# Editing an antibody Fv against a Staphylococcus aureus DUF1433 protein

The binder covers a helical face of a DUF1433 domain-containing protein from Staphylococcus aureus, along with a neighboring strand and its flanking loops. This surface mixes acidic and basic side chains with hydrophobic patches. The binder is an antibody Fv with a heavy chain (HC) and a light chain (LC), each numbered sequentially.

Target sequence: MLILGGIFLKMKYDEMKYYDEQKERIILFMKYNVKGFKEIQFEEQKENPMDGYSISGYINNDKKLSFTA

Starting design: VH: EVQLQQSGAELVRPGALVKLSCKASGFTYTNYYIHWVKQRPEQGLEWIGRIHMKSGVAIYDPKFQGKASITADTSSNTAYLQLSSLTSEDTAVYYCARNDNGRITFGMDYWGQGTSVTVSS VL: DIQMTQSPASLSVSVGETVTITCRASENIFDFLAWYQQKQGKSPQLLVYAADRLADGVPSRFSGSGSGTQYSLKINSLQSEDFGNYYCQHVILSSVWTFGGGTKLEIK

Backbone model:
Amino acid sequence: MLILGGIFLKMKYDEMKYYDEQKERIILFMKYNVKGFKEIQFEEQKENPMDGYSISGYINNDKKLSFTA
Amino acid sequence: EVQLQQSGAELVRPGALVKLSCKASGFTYTNYYIHWVKQRPEQGLEWIGRIHMKSGVAIYDPKFQGKASITADTSSNTAYLQLSSLTSEDTAVYYCARNDNGRITFGMDYWGQGTSVTVSS
Amino acid sequence: DIQMTQSPASLSVSVGETVTITCRASENIFDFLAWYQQKQGKSPQLLVYAADRLADGVPSRFSGSGSGTQYSLKINSLQSEDFGNYYCQHVILSSVWTFGGGTKLEIK
């Protein structure tokens, strides 16, 4: 029981770390490649396994400036 | 009107354990972080760690590994900071603060009122 | 870990003056930087995020600037309510978040 609980917690930690790292990369990409970039809003992660590791949102409080990565 | 309400002041003895709470209200989602910050009397701010409220994943400054434990109760939007093996060095005001995971560049945008912990023999 | 070095540690100035507080990171933090104000006996409050963006309700006499490893907070035409403590913090999401040592701004 404790071993299974430890594996589950490790999986949650790794997943959260992965998304944090990807969000950082997306912010850096926008900052260096998008003229007029000021801020970013990330949409909540979807729990669909078929989407894999996609992250979506929009920039500068403008939903027309959306992205999926 | 986001609010972070922290538990009341604590007067405890060395070697004891204390558990502080931070209840968030004014929004209905759980995809955010609660950060904990220590401030000793007449001193600066020290970041202790954070917890992602939805997943329960906590990350700590290495200086607080083994001292601090951060947990969450998602159903009540409450985060907890547990401090163990208390010494006079733990006498401080402890703040909680929010970071919205959708607007992570905003830093810690809302702060609790602070909880005073006094460790006295 | 990324260290944040904030200067000066204290500053004594008069109302109406312009002040600049600086923050140096031990490595590039890519504008993942926030500034906070803490008045005596109060909780800290966010002033600036993303290095140069003012938080809601912050007067325009405050401004943030910088890039890479060097960042600044500038307060133009200092007001009496601006005295207190100021902290920078790097907010790199994949890392621990570290505060600078703080700057105490006192009335001369």
């Amino acid at each position: 029981m404790l071993i299974l609980g430890g594996i589950f917690l490790k999986m949650k930690y790794d997943e959260m770390k992965y998304y944090d790292e990807q969000k950082e990369r997306i912010i850096l990409f926008m900052k260096y490649n998008v003229k007029g970039f000021k801020e970013i809003q990330f949409e909540e992660q979807k729990e669909n396994p078929m989407d894999g590791y996609s992250i979506s949102g929009y920039i500068n409080n403008d939903k027309k400036l959306s992205f999926t990565a | 009107e986001v609010q972070l309400q922290q538990s009341g002041a604590e007067l405890v003895r060395p070697g004891a354990l204390v558990k502080l709470s931070c209840k968030a209200s004014g929004f209905t989602y759980t995809n955010y972080y609660i950060h904990w910050v220590k401030q000793r009397p007449e001193q600066g701010l020290e970041w202790i760690g954070r917890i992602h409220m939805k997943s329960g994943v906590a990350i700590y400054d290495p200086k607080f590994q083994g001292k601090a434990s951060i947990t969450a109760d998602t159903s009540s939007n409450t985060a907890y900071l547990q401090l163990s093996s208390l010494t006079s060095e733990d006498t401080a005001v402890y703040y909680c603060a929010r970071n919205d995971n959708g607007r992570i560049t905003f830093g810690m945008d809302y702060w609790g009122q602070g909880t005073s912990v006094t460790v006295s023999s | 870990d990324i260290q944040m070095t904030q200067s000066p540690a204290s500053l004594s100035v008069s109302v109406g003056e312009t002040v600049t507080i600086t923050c140096r990171a031990s490595e590039n933090i890519f504008d993942f930087l926030a500034w906070y104000q803490q008045k005596q006996g109060k909780s800290p409050q966010l002033l600036v995020y993303a290095a140069d963006r003012l938080a809601d309700g912050v007067p325009s006499r405050f401004s943030g600037s910088g890039s890479g490893t060097q960042y600044s907070l500038k307060i133009n035409s200092l007001q009496s309510e601006d005295f207190g403590n100021y902290y920078c913090q790097h907010v790199i999401l994949s890392s621990v978040w570290t505060f600078g040592g703080g700057t105490k701004l006192e009335i001369k």

All structures and binding effects described here come from computation, not experiment. Binder residues carry an HC or LC label, and unlabeled residues belong to the target. Each variant is compared with the template, the best design up to that point.

At the start, HC CDR-H2 lies against Lys12, Tyr13 and Met16, while CDR-H3 reaches from Lys23 to the strand at Phe42. The LC covers the helix from Asp20 to Tyr32 and the loop at Lys38 and Glu39.

## Valine in place of HC Gly102

Introducing valine in place of HC Gly102 gives no real shift in predicted binding. This CDR-H3 residue keeps its backbone hydrogen bond to Phe42, and the new side chain rests against Gln41. However, HC Arg103 leaves Gln41 and the loop loses some contact with Lys23, while the LC gains a little elsewhere. The changes appear to cancel, and the template stays.

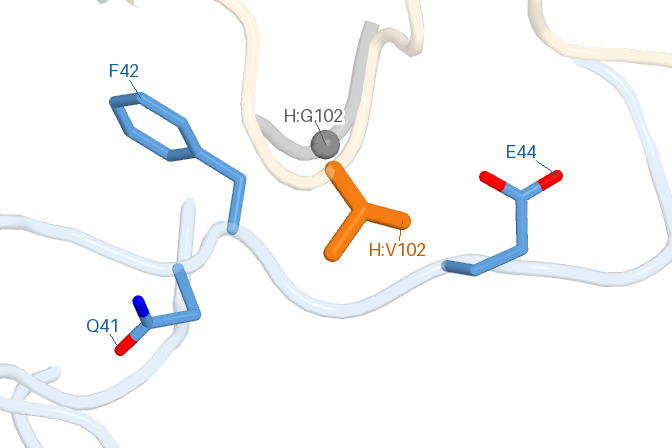
Valine in place of HC Gly102 near Gln41, Phe42 and Glu44, with the old residue gray, the new one orange and target residues blue. Here and below, any dashes link polar atoms that lie close in one sampled model; only those that persist from model to model count as bonds in the text.

## Leucine in place of LC Asp31 and proline in place of LC Ser94

Leucine in place of LC Asp31, together with proline in place of LC Ser94, strongly disfavors binding in the model. In the template, LC Asp31 forms a salt bridge with Lys31 and LC Ser94 hydrogen-bonds to Glu24. Neither new side chain can do the same, and proline may also distort CDR-L3. The variant cannot be placed reliably on the target, so the cause remains uncertain. Both edits are dropped.

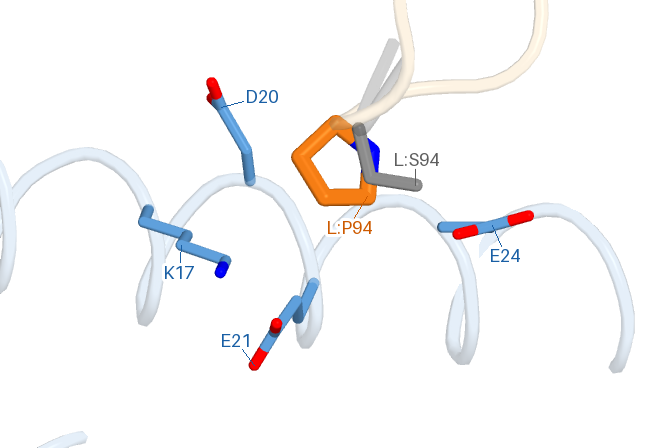
Proline in place of LC Ser94, with Lys17, Asp20, Glu21 and Glu24.

## Leucine in place of LC Phe30 and glycine in place of LC Leu93

With leucine in place of LC Phe30 and glycine in place of LC Leu93, the binder is predicted to hold the target more loosely. LC Phe30 normally covers Leu28 and Tyr32, and LC Leu93 lies against Asp20 and Lys23. Both edits remove nonpolar bulk, which plausibly weakens packing along the helix, but no dependable bound arrangement emerges to confirm this. Neither is kept.

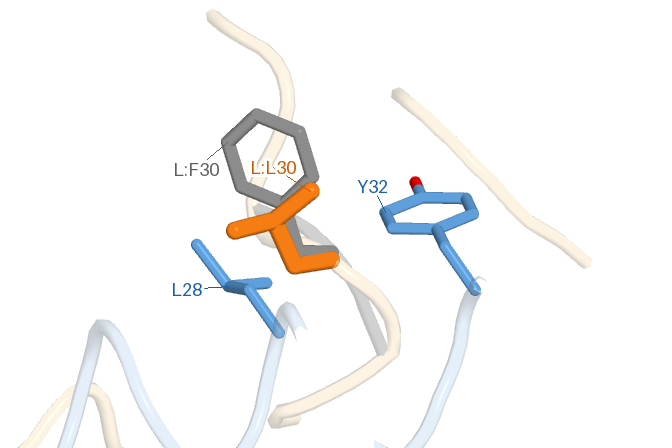
Leucine in place of LC Phe30 near Leu28 and Tyr32, with the variant laid onto the template's pose.

## Tyrosine in place of HC Ser55

Introducing tyrosine in place of HC Ser55 improves predicted binding. The serine in CDR-H2 offers only a hydrogen bond to Lys12 that involves the backbone. Tyrosine instead lies across Lys12, Glu15 and Met16 and hydrogen-bonds to Glu15, while HC Tyr33 and HC Ile59 also come against Met16. A broad ring with a polar tip seems to suit this partly hydrophobic, partly charged patch, enough to outweigh the lost salt bridges from HC Arg50 to Asp20 and HC Lys54 to Glu44. This variant becomes the template.

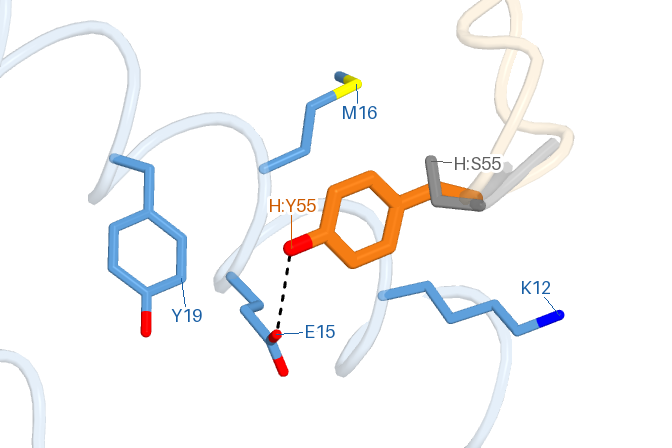
Tyrosine in place of HC Ser55, with Lys12, Glu15, Met16 and Tyr19.

## Asparagine in place of HC Gly102 and arginine in place of LC Ile92

Asparagine in place of HC Gly102, combined with arginine in place of LC Ile92, favors binding in the model. The asparagine preserves the backbone bond to Phe42, settles against that residue and adds a hydrogen bond to Glu44. In CDR-L3, the isoleucine only grazes Glu24, whereas arginine forms a salt bridge with it. Each edit gives a target carboxylate a partner, though their separate contributions are unknown. Both enter the template.

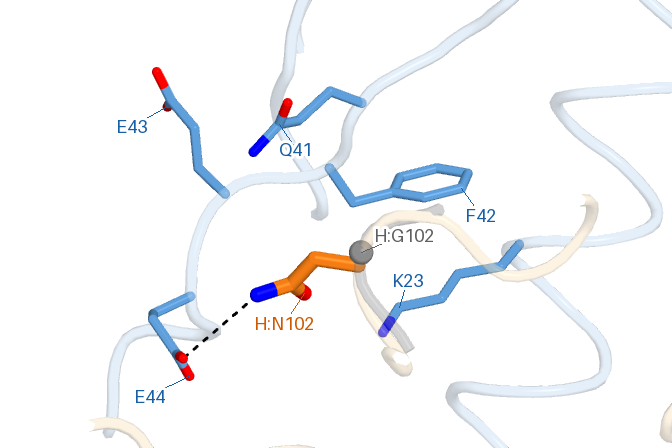
Asparagine in place of HC Gly102, with Lys23 and the stretch from Gln41 to Glu44.

## Aspartate in place of HC Asn31

With aspartate in place of HC Asn31, the binder is expected to bind more weakly. The CDR-H1 asparagine hydrogen-bonds to Gln45, but aspartate makes no lasting contact. HC Asn101 also loses hydrogen bonds to Asp20 and Lys23, and HC Asn102 loses its bond to Glu44. A negative charge near Glu44 is probably repelled, unsettling the neighboring polar network. The edit is dropped.

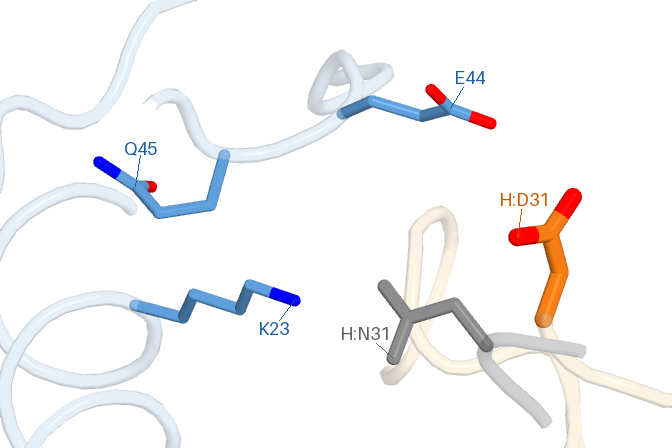
Aspartate in place of HC Asn31, with Lys23, Glu44 and Gln45.

## Valine in place of LC Leu93

Introducing valine in place of LC Leu93 leaves predicted binding about the same. Valine retains the contact with Asp20 and the backbone hydrogen bond to Glu24, and it also rests against Glu24. A somewhat smaller aliphatic side chain appears to do the same job here. The template keeps leucine.

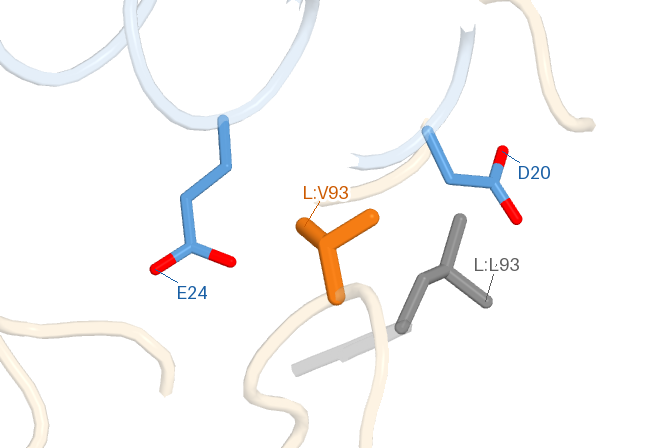
Valine in place of LC Leu93, with Asp20 and Glu24.

## Methionine in place of HC Ile59 and glutamate in place of LC Asp31

Methionine in place of HC Ile59, paired with glutamate in place of LC Asp31, disfavors binding in the model. The glutamate maintains the salt bridge to Lys31 and adds a hydrogen bond to Tyr32. The methionine, however, gives up the isoleucine's contact with Met16 and finds no stable substitute. Thinner cover over Met16 is a plausible cause, although the pairing leaves this open. Neither edit is kept.

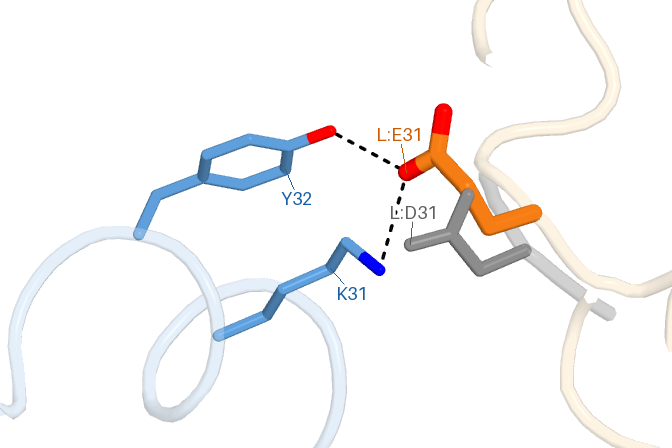
Glutamate in place of LC Asp31, with Lys31 and Tyr32.

## Phenylalanine in place of HC Tyr33 and isoleucine in place of LC Ser94

With phenylalanine in place of HC Tyr33 and isoleucine in place of LC Ser94, predicted binding is looser. Phenylalanine still touches Met16 but lacks the hydroxyl that bonds to Asp20. Isoleucine trades a hydrogen bond to Glu24 for contact with Glu21, and HC Ile104 slips away from Lys23. Leaving Asp20 with less polar support may be costly, but neither edit is isolated. The template stays.

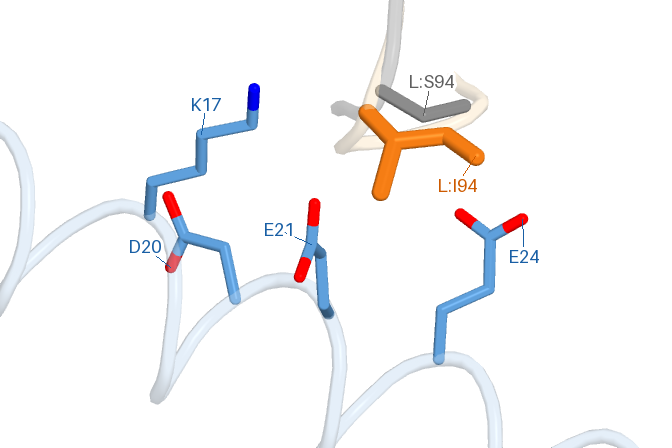
Isoleucine in place of LC Ser94, with Lys17, Asp20, Glu21 and Glu24.

## Lysine in place of HC Asn101

Introducing lysine in place of HC Asn101 brings a decline in predicted binding. The asparagine hydrogen-bonds to both Asp20 and Lys23, which a neutral amide can do because it both donates and accepts. Lysine keeps the backbone bond to Lys23 and gains a salt bridge to Glu44, but it abandons Asp20 and puts a positive charge beside Lys23. Those costs seem to dominate, and the edit is dropped.

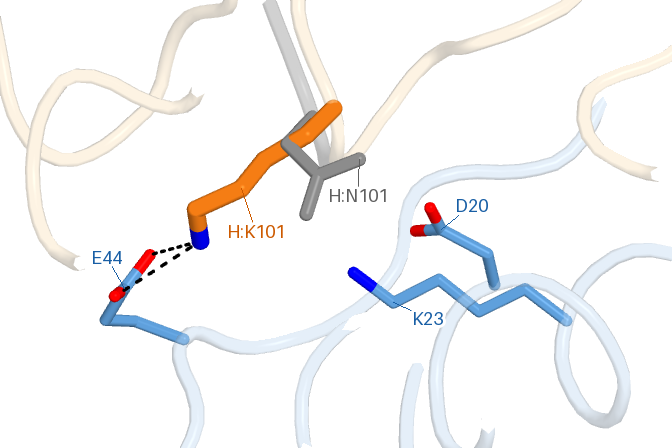
Lysine in place of HC Asn101, with Asp20, Lys23 and Glu44.

## Serine in place of HC Tyr29 and isoleucine in place of LC Arg53

Serine in place of HC Tyr29, together with isoleucine in place of LC Arg53, favors binding in the model. The CDR-H1 tyrosine hardly reaches Glu44, whereas the small serine hydrogen-bonds to it. In CDR-L2, arginine lies against the similarly charged Lys38, while isoleucine contacts both Lys38 and Glu39 without any charge. The new bond, relief of repulsion or both may account for the gain. The pair joins the template.

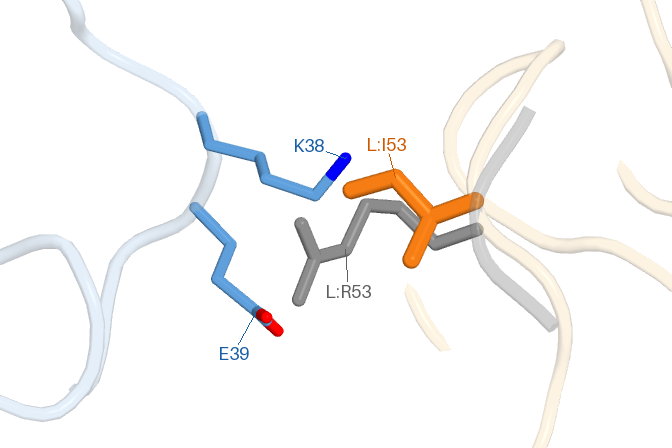
Isoleucine in place of LC Arg53, with Lys38 and Glu39.

## Methionine in place of HC Tyr55 and arginine in place of LC Ser94

With methionine in place of HC Tyr55 and arginine in place of LC Ser94, the binder is predicted to bind less tightly. Arginine converts the hydrogen bond with Glu24 into a salt bridge and adds a backbone hydrogen bond to Lys17. Methionine touches only Glu15, losing the tyrosine's hydrogen bond and its cover of Lys12 and Met16. The missing ring is the likelier cause, though the edits are tested together. Both are dropped.

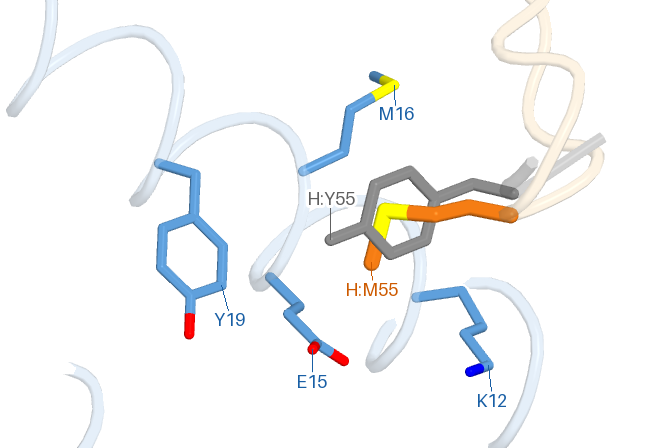
Methionine in place of HC Tyr55, with Lys12, Glu15, Met16 and Tyr19.

## Arginine in place of HC Lys54 and of LC Phe32

Introducing arginine in place of both HC Lys54 and LC Phe32 produces little change in predicted binding. Where the lysine only brushes Gln45, HC Arg54 forms a salt bridge with Glu44, bonds to the Gln45 backbone and touches Glu47. LC Arg32 gives up the ring's packing against Glu24, Ile27 and Leu28 for a salt bridge to Glu24, which LC Arg92 and LC Ser94 then release. Gains on the HC may offset losses on the LC. The template stays.

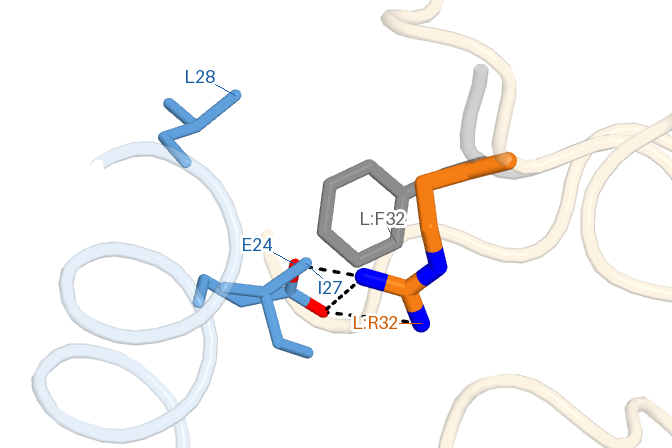
Arginine in place of LC Phe32, with Glu24, Ile27 and Leu28.

## Lysine in place of LC Ser94

Lysine in place of LC Ser94 has an essentially neutral influence on modeled binding. The hydrogen bond to Glu24 disappears and the lysine only skims Lys17 and Glu24, while LC Arg92 gains packing against Glu24. The serine's bond therefore appears dispensable, at least with that arginine nearby. The edit is not carried forward.

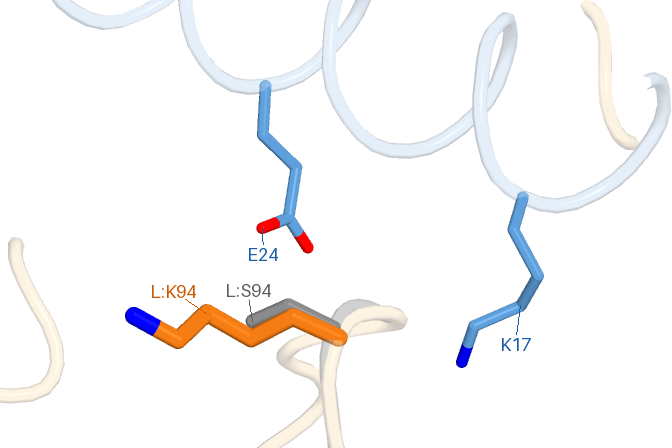
Lysine in place of LC Ser94, with Lys17 and Glu24.

## Lysine in place of HC Tyr55

With lysine in place of HC Tyr55, predicted binding is weaker. Lysine touches Glu15 and Met16 but loses Lys12, and despite its charge it forms no salt bridge to replace the hydrogen bond to Glu15. As with methionine, a flexible chain seems a poor substitute for the ring and its hydroxyl. Tyrosine is retained.

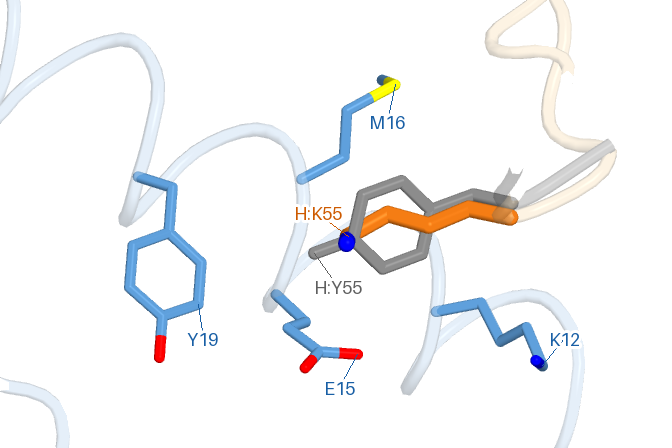
Lysine in place of HC Tyr55, with Lys12, Glu15, Met16 and Tyr19.

## The resulting design

The best design carries five edits: HC Ser29, HC Tyr55, HC Asn102, LC Ile53 and LC Arg92. It is predicted to bind far better than the starting design, and its interface is modeled with moderate confidence.

Final design: VH: EVQLQQSGAELVRPGALVKLSCKASGFTSTNYYIHWVKQRPEQGLEWIGRIHMKYGVAIYDPKFQGKASITADTSSNTAYLQLSSLTSEDTAVYYCARNDNNRITFGMDYWGQGTSVTVSS VL: DIQMTQSPASLSVSVGETVTITCRASENIFDFLAWYQQKQGKSPQLLVYAADILADGVPSRFSGSGSGTQYSLKINSLQSEDFGNYYCQHVRLSSVWTFGGGTKLEIK

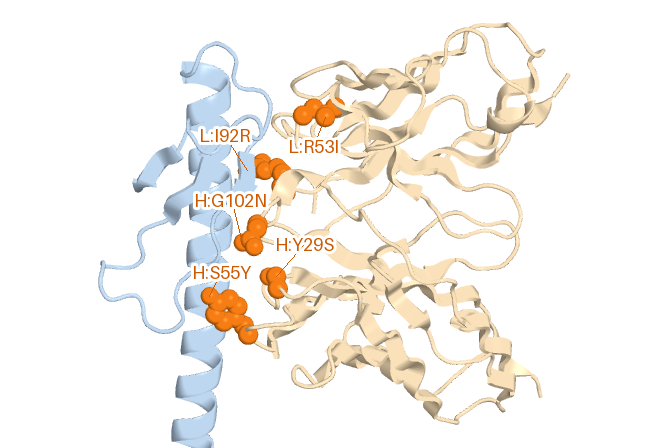
The whole final complex, with the target pale blue, the binder pale orange and side chains that differ from the start as orange spheres.

## What the target wants from a binder

The predictions favor broad packing around Met16. Tyrosine at HC 55 has the clearest support, since it helps as a single edit and also bonds to Glu15. HC Tyr33, HC His52, HC Val57 and HC Ile59 complete that patch. Farther along the helix, HC Ile104, LC Phe30 and LC Phe32 cover Ile27 and Leu28, and either leucine or valine serves at LC 93.

Neutral hydrogen-bonding side chains are favored from Asp20 and Lys23 across to Glu44 and Gln45: asparagine at HC 31, 101 and 102, serine at HC 29 and the hydroxyl of HC Tyr33. Charges fit where they meet an opposite partner, as LC Arg92 does at Glu24 and LC Asp31 at Lys31, while uncharged LC Ile53 sits beside Lys38. Support for HC 29, HC 102, LC 53 and LC 92 comes from paired edits.

The predictions argue against aspartate at HC 31, lysine at HC 101 and flexible replacements for HC Tyr55. More tentatively, they discourage removing the LC 31 charge, placing proline at LC 94 or shrinking LC 30 and LC 93 together. An added salt bridge does not by itself improve predicted binding when it comes at the expense of existing packing or hydrogen bonds.